# Shaping a minibinder for a Maribacter glucosidase-domain protein

The target is an alpha-1,6-glucosidase domain-containing protein from Maribacter litopenaei, possibly just one domain of it.

Target sequence: MDWNLKNDNEGVYQYYKNLISLRKRHPAFSMSNAENVTKNLNFQIVEDGLISFTLENNANNDSWEEILIIYNAKKESYRYPLPDTHKLAVFKDDFDFDGSKIIKDYIDVPPISMLIAFKS

Its site combines hydrophobic strand residues (F43, I51, F53, Y71, M114), helical residues including R23 and F29, and an acidic loop carrying E47 and D48.

Starting 69-residue minibinder: MTKEERKYYNKALREFKKIAKMLGISDKTAKRILDRQVKISKKKGISISNIADVLENAYYFFREIFEEQ

Predicted starting complex, target first:
């Protein structure tokens, strides 16, 4: 969740507020139409301790064409290759719904963490 | 598959079914998806115990993203 907040209550509140906002903005994260998510999901185990999920083809009519979710259970960073330019939506406690953080070629996934990137 | 490997496979299936439920995937489909990934991972030298452990840990992150609090 959060590693360096100086005010744990405020940081926890902001984190969950941002999660709610993510789900409200992006129907791909809504459980209400799971059949559409199921049709467009690609799941793989990349290597020891690393998995990825891709929600493809504007899952659940989401404006984001593709959503990449990577979880790294290792205690060391993993450089995940990106065939296309992506934008970073969620990285640790940072949320960016407007796509201001452009990622090319690869993304470094921190240890014991998850991130979310997208294409639009 | 050895007795020990069967134990870890059962754990992996149990943990993946929890994630699959959050995504609206049936138990039958979840097993099919997992079995395919286990086969691919075995060719890469990834142990079934590692698969079970990573799925157990991943469940909590998926719960935060896909389940409403």

The binder's third helix supplies most of the interface. Each step mutates the reference, the best design so far. Target residues are always labelled as such; all others are the binder's. Structures and binding outcomes here are computed, not measured.

## Step 1: A58P, F66M

If tested, A58P with F66M should come out behind the reference. Originally A58 rests on target Y71 and F66 on target F29 and I69; the variant has no reliable pose. Proline may disrupt helix 3.

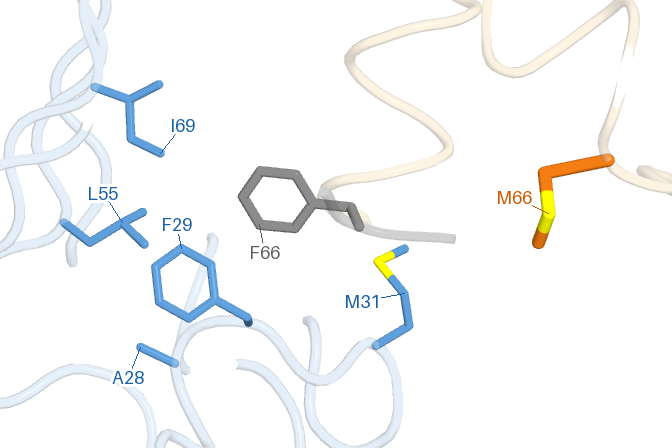
F66M overlaid on the earlier pose near target F29 and I69, with the old side chain gray, the new orange and target residues blue. Dashes in these pictures mark polar contacts in a single prediction; some don't hold up in repeat predictions, and the text doesn't count them.

## Step 2: I19M, F62G, F66L

Incorporating I19M, F62G and F66L is predicted to reduce affinity sharply. No clear pose emerges, but glycine removes the ring that met target F53, probably leaving a cavity.

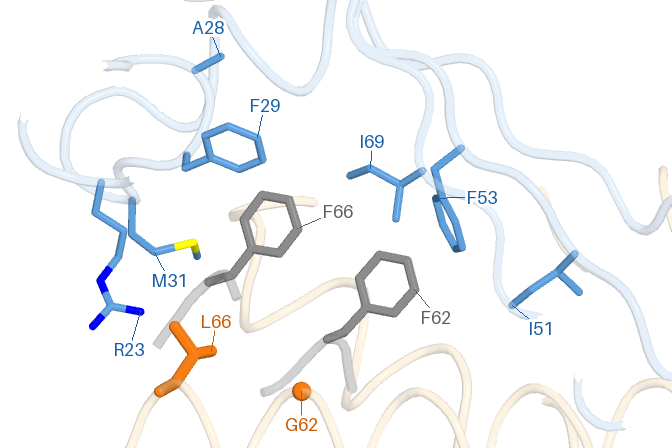
F62G and F66L overlaid on the earlier pose near target F29 and F53.

## Step 3: L23K, F61Q

The L23K/F61Q variant is expected to bind far worse. Its placement is uncertain. L23 grazed target L41 and F53, and F61 covered target Y71 and M114, surfaces that presumably disfavor polar replacements.

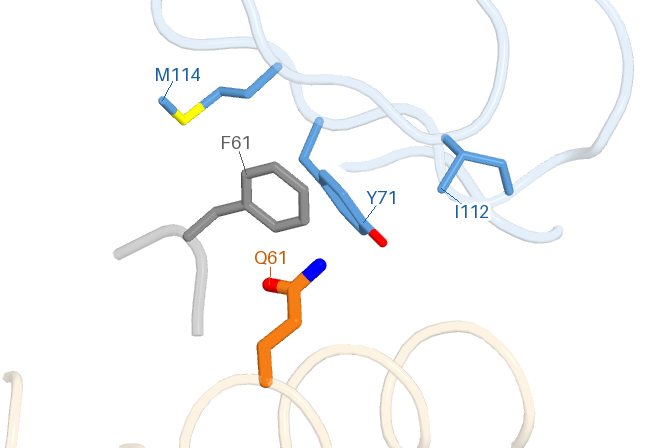
F61Q overlaid on the earlier pose near target Y71 and M114.

## Step 4: G24E, A58M, Q69M

In a test, G24E, A58M and Q69M should together trail the reference. The variant cannot be placed confidently. Methionine may be too large where A58 meets target Y71, though its effect is not isolated.

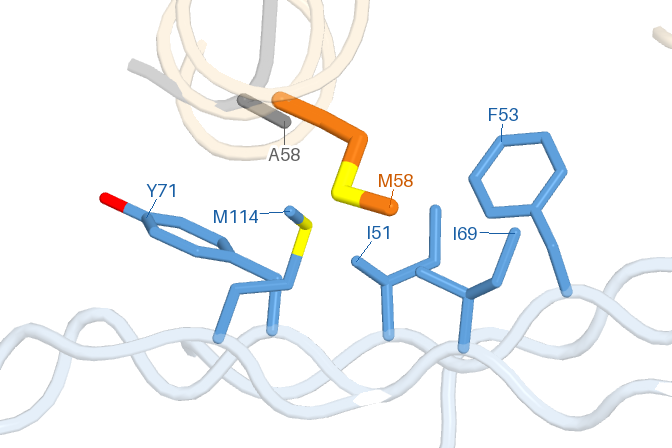
A58M near target I51 and Y71.

## Step 5: K44W, N50R, F66V

Adding K44W, N50R and F66V greatly lowers predicted affinity. N50 had hydrogen-bonded to the backbone of target G49, and F66 lay against target F29. Valine may fall short there, but the new geometry is unresolved.

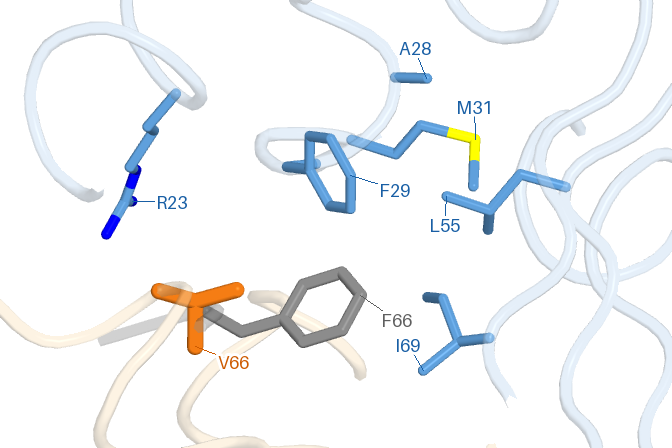
F66V near target F29 and I69.

## Step 6: L23M, V54T, I65L

The L23M/V54T/I65L variant is predicted to bind better and becomes the reference. Flexible M23 settles onto target L41 and F53, which leucine only brushed. T54 keeps contact with target G49, and L65 with target F29 and I116. Closer packing, including F62 on target M114, may outweigh lost hydrogen bonds to target Y15 and R23.

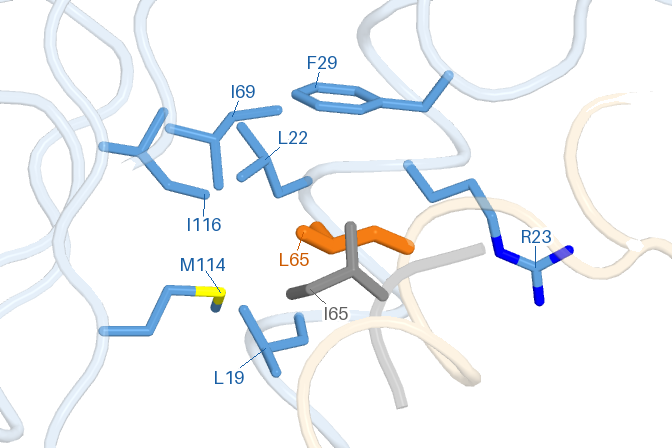
I65L near target F29, M114 and I116.

## Step 7: M23W, F61I

If tested, M23W with F61I should fall behind the reference. I61 retains its partners, but W23 trades target F53 for V37. Its bulk may nudge neighboring helices, since I19 and I33 also lose packing.

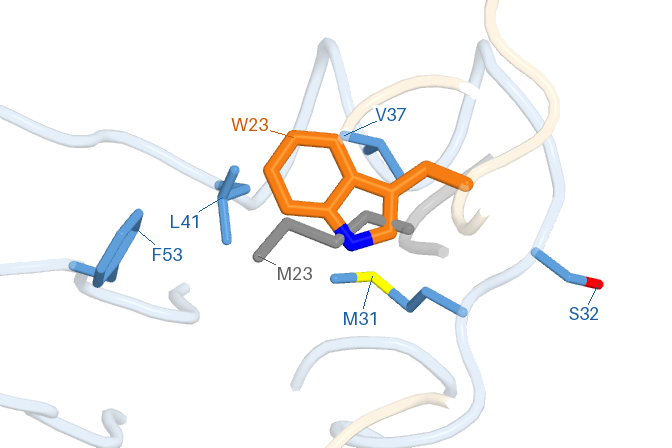
M23W near target V37, L41 and F53.

## Step 8: T54V, F62L, F66E

Introducing T54V, F62L and F66E is expected to weaken binding greatly. No dependable pose remains. Leucine may underfill F62's pocket around target F53, while glutamate puts charge where F66 met target F29.

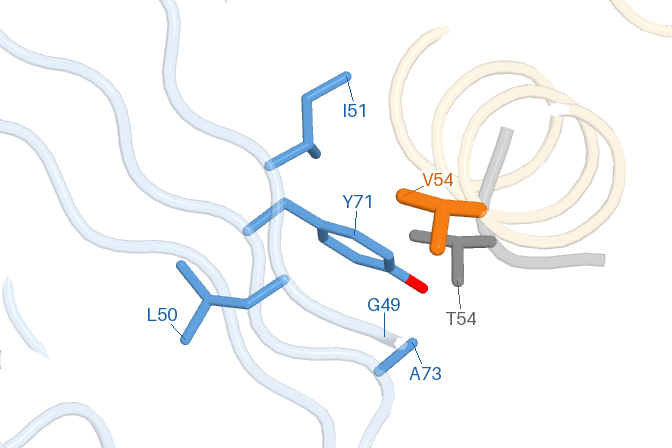
T54V near target G49 and I51.

## Step 9: T29F, N50F

The T29F/N50F variant is modelled as binding worse. F29 gains packing on target T38, and F50 stays against target D48, so the contacts do not explain the decline.

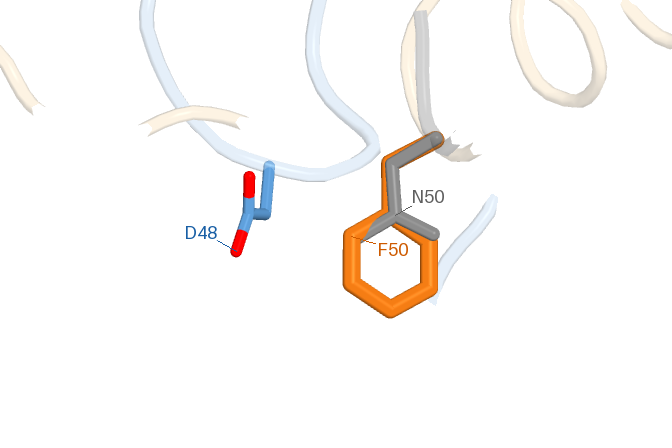
N50F beside target D48.

## Step 10: T54V, E64K, F66L

Tested together, T54V, E64K and F66L should lag the reference. V54 adds packing and L66 still touches target F29, but K64 loses the backbone hydrogen bond to target R23. Lysine may also repel that arginine.

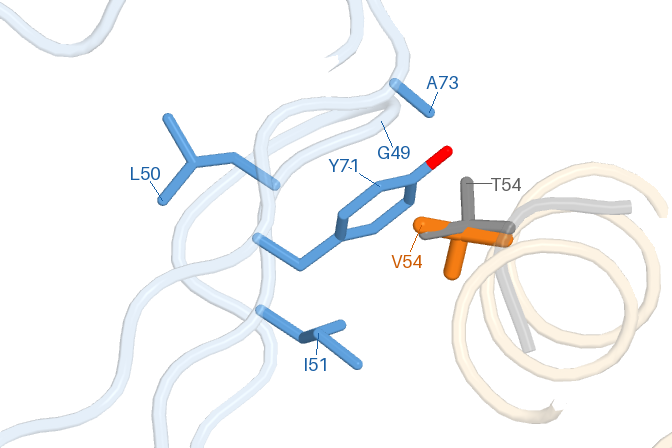
T54V near target I51 and Y71.

## Step 11: L55A, F62G

Incorporating L55A and F62G cuts predicted affinity steeply. The pose becomes uncertain. Both mutations strip away hydrophobic bulk, probably uncovering target F43 beneath L55 and the pocket around F62.

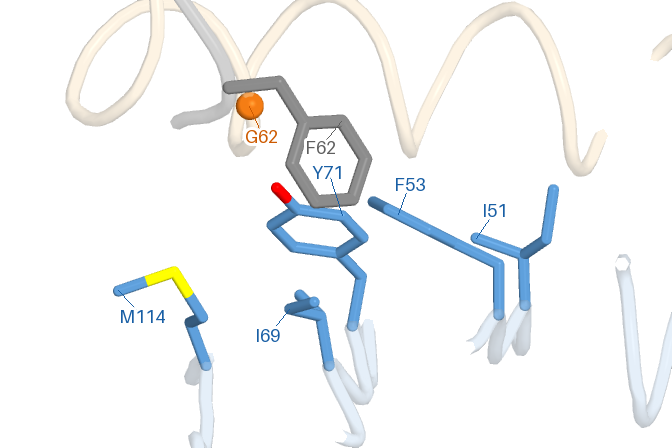
F62G near target I51, F53 and M114.

## Step 12: I33Y, Q37L, F66W

The I33Y/Q37L/F66W variant is predicted to bind much worse. Y33 and W66 gain hydrogen bonds, but leucine cannot reproduce Q37's bonds to the backbone of target F43 and I45. Positions 33 and 37 also stop packing against target F43, which may add to the cost.

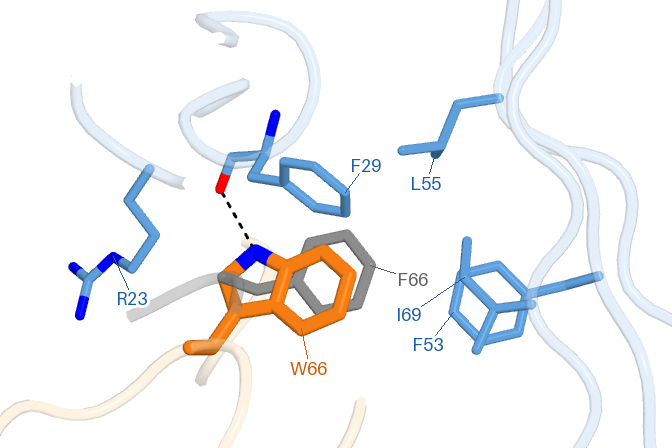
F66W near target F29 and F53.

## Step 13: K17I, Q37R, L55Y

If tested, K17I, Q37R and L55Y should come out far ahead, and all enter the reference. R37 exchanges glutamine's hydrogen bonds for ones to the backbone of target E47 and L50. Position 55 moves from target F43 to I51, while I17 makes no lasting contact. K44 gains a salt bridge with target E47. Arginine's reach and charge plausibly suit this acidic loop, although no mutation is isolated.

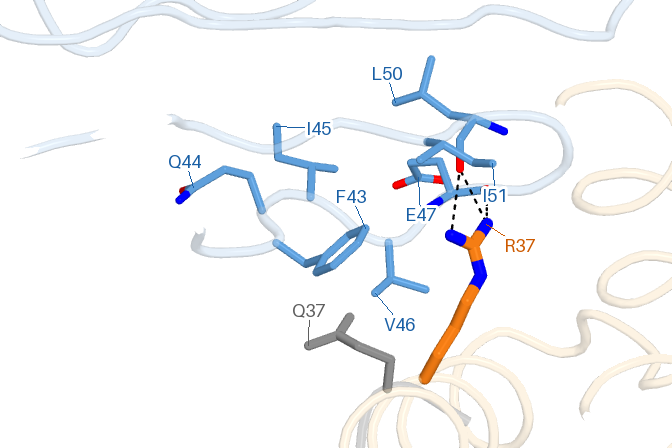
Q37R near target V46, E47 and L50.

## Step 14: A58M, F61L, F62M

Adding A58M, F61L and F62M is expected to reduce affinity severely. No convincing pose results. Both rings that lay against target Y71 and M114 disappear, and aliphatic replacements may match that surface poorly.

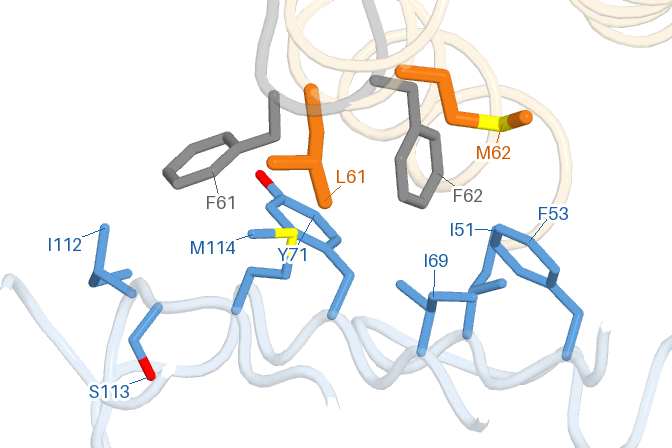
F61L and F62M near target F53, Y71 and M114.

## Step 15: A20Y, I33M, F66Y

The A20Y/I33M/F66Y variant is computed to bind far worse. I33 had contacted target F43, and F66 target F29 and F53. Crowding at 20 or a buried hydroxyl at 66 could contribute, but no trustworthy pose settles the cause.

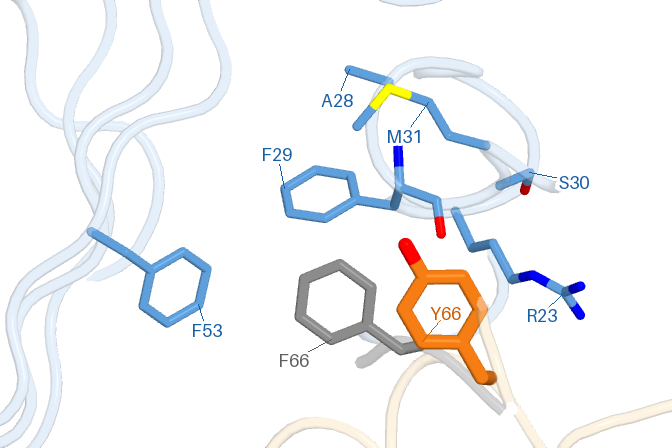
F66Y near target F29 and F53.

## Step 16: T29E, N57S

In a test, T29E with N57S should beat the reference, so both carry forward. E29, like threonine, only skims target T38. S57 hydrogen-bonds to target Y71, where N57 used its backbone. Elsewhere, contacts with target V46 give way, while S47 bonds to target D48 and M23 reaches target F43, suggesting a subtle reseating.

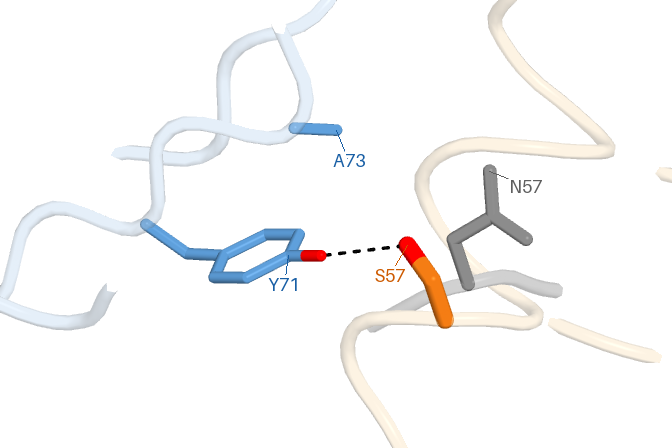
N57S near target Y71 and A73.

## Step 17: R37E, L65M, F66L

Introducing R37E, L65M and F66L greatly reduces predicted affinity. The binder shifts, and positions 65 and 66 leave target F29. E37 lacks arginine's bonds to target E47 and L50, perhaps repelled by the acidic loop.

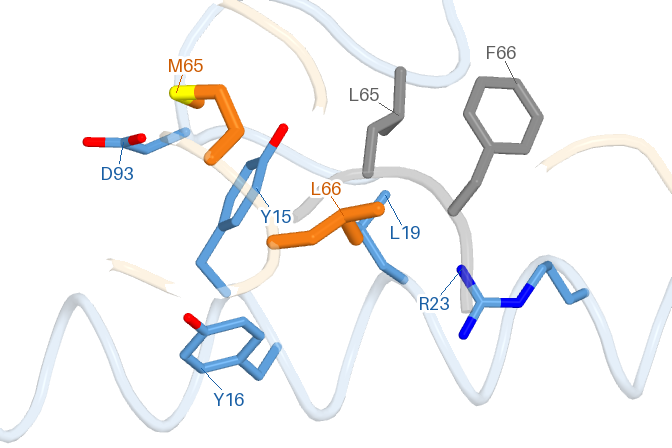
L65M and F66L near target L19 and R23, with the old binder overlaid on the new pose.

## Step 18: T54V, L65V

The T54V/L65V variant is expected to bind much worse. Its pose is undetermined. Valine removes T54's hydroxyl near target G49; at 65, it favors helices less than leucine and may not reach target F29 and I116.

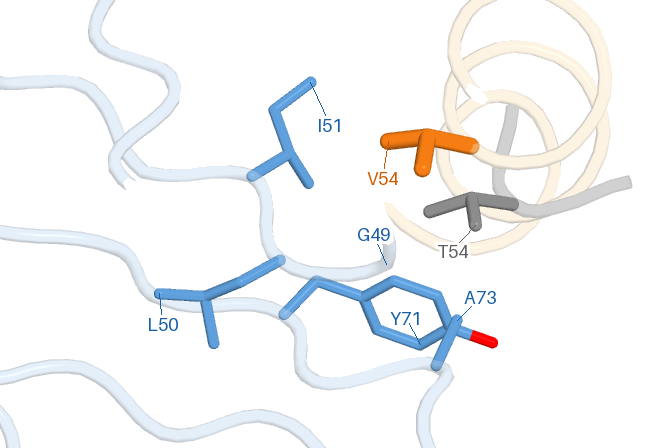
T54V near target G49, I51 and Y71.

## What the target wants

The best design comes from step 16, with a confidently modelled interface and far better predicted binding than the start. It carries K17I, L23M, T29E, Q37R, V54T, L55Y, N57S and I65L.

Final sequence: MTKEERKYYNKALREFIKIAKMMGISDKEAKRILDRRVKISKKKGISISNIADTYESAYYFFRELFEEQ

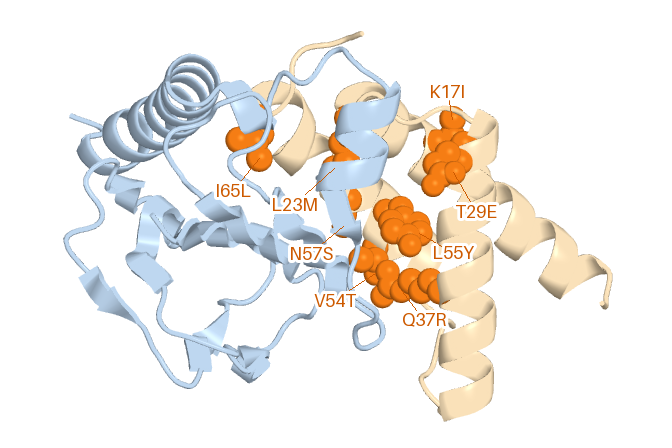
The final complex, with the target pale blue, the binder pale orange and mutated side chains as orange spheres.

The predictions favor a hydrophobic center: phenylalanines at 61, 62 and 66 and leucine at 65, covering target F29, F53, Y71 and M114. They also favor small A58 beside target Y71, flexible M23 against target L41, and hydrophobic F16 and I33 over target F43.

Around that center, they favor polar partners: R37, S47 and N50 at the target's acidic loop, T54 alongside, S57 at target Y71, and E64 near target R23.

They disfavor shrinking the central side chains or making them polar, putting proline or glycine in helix 3, and reversing the charge at 37 or 64. Because every step combines mutations, these individual preferences remain inferences.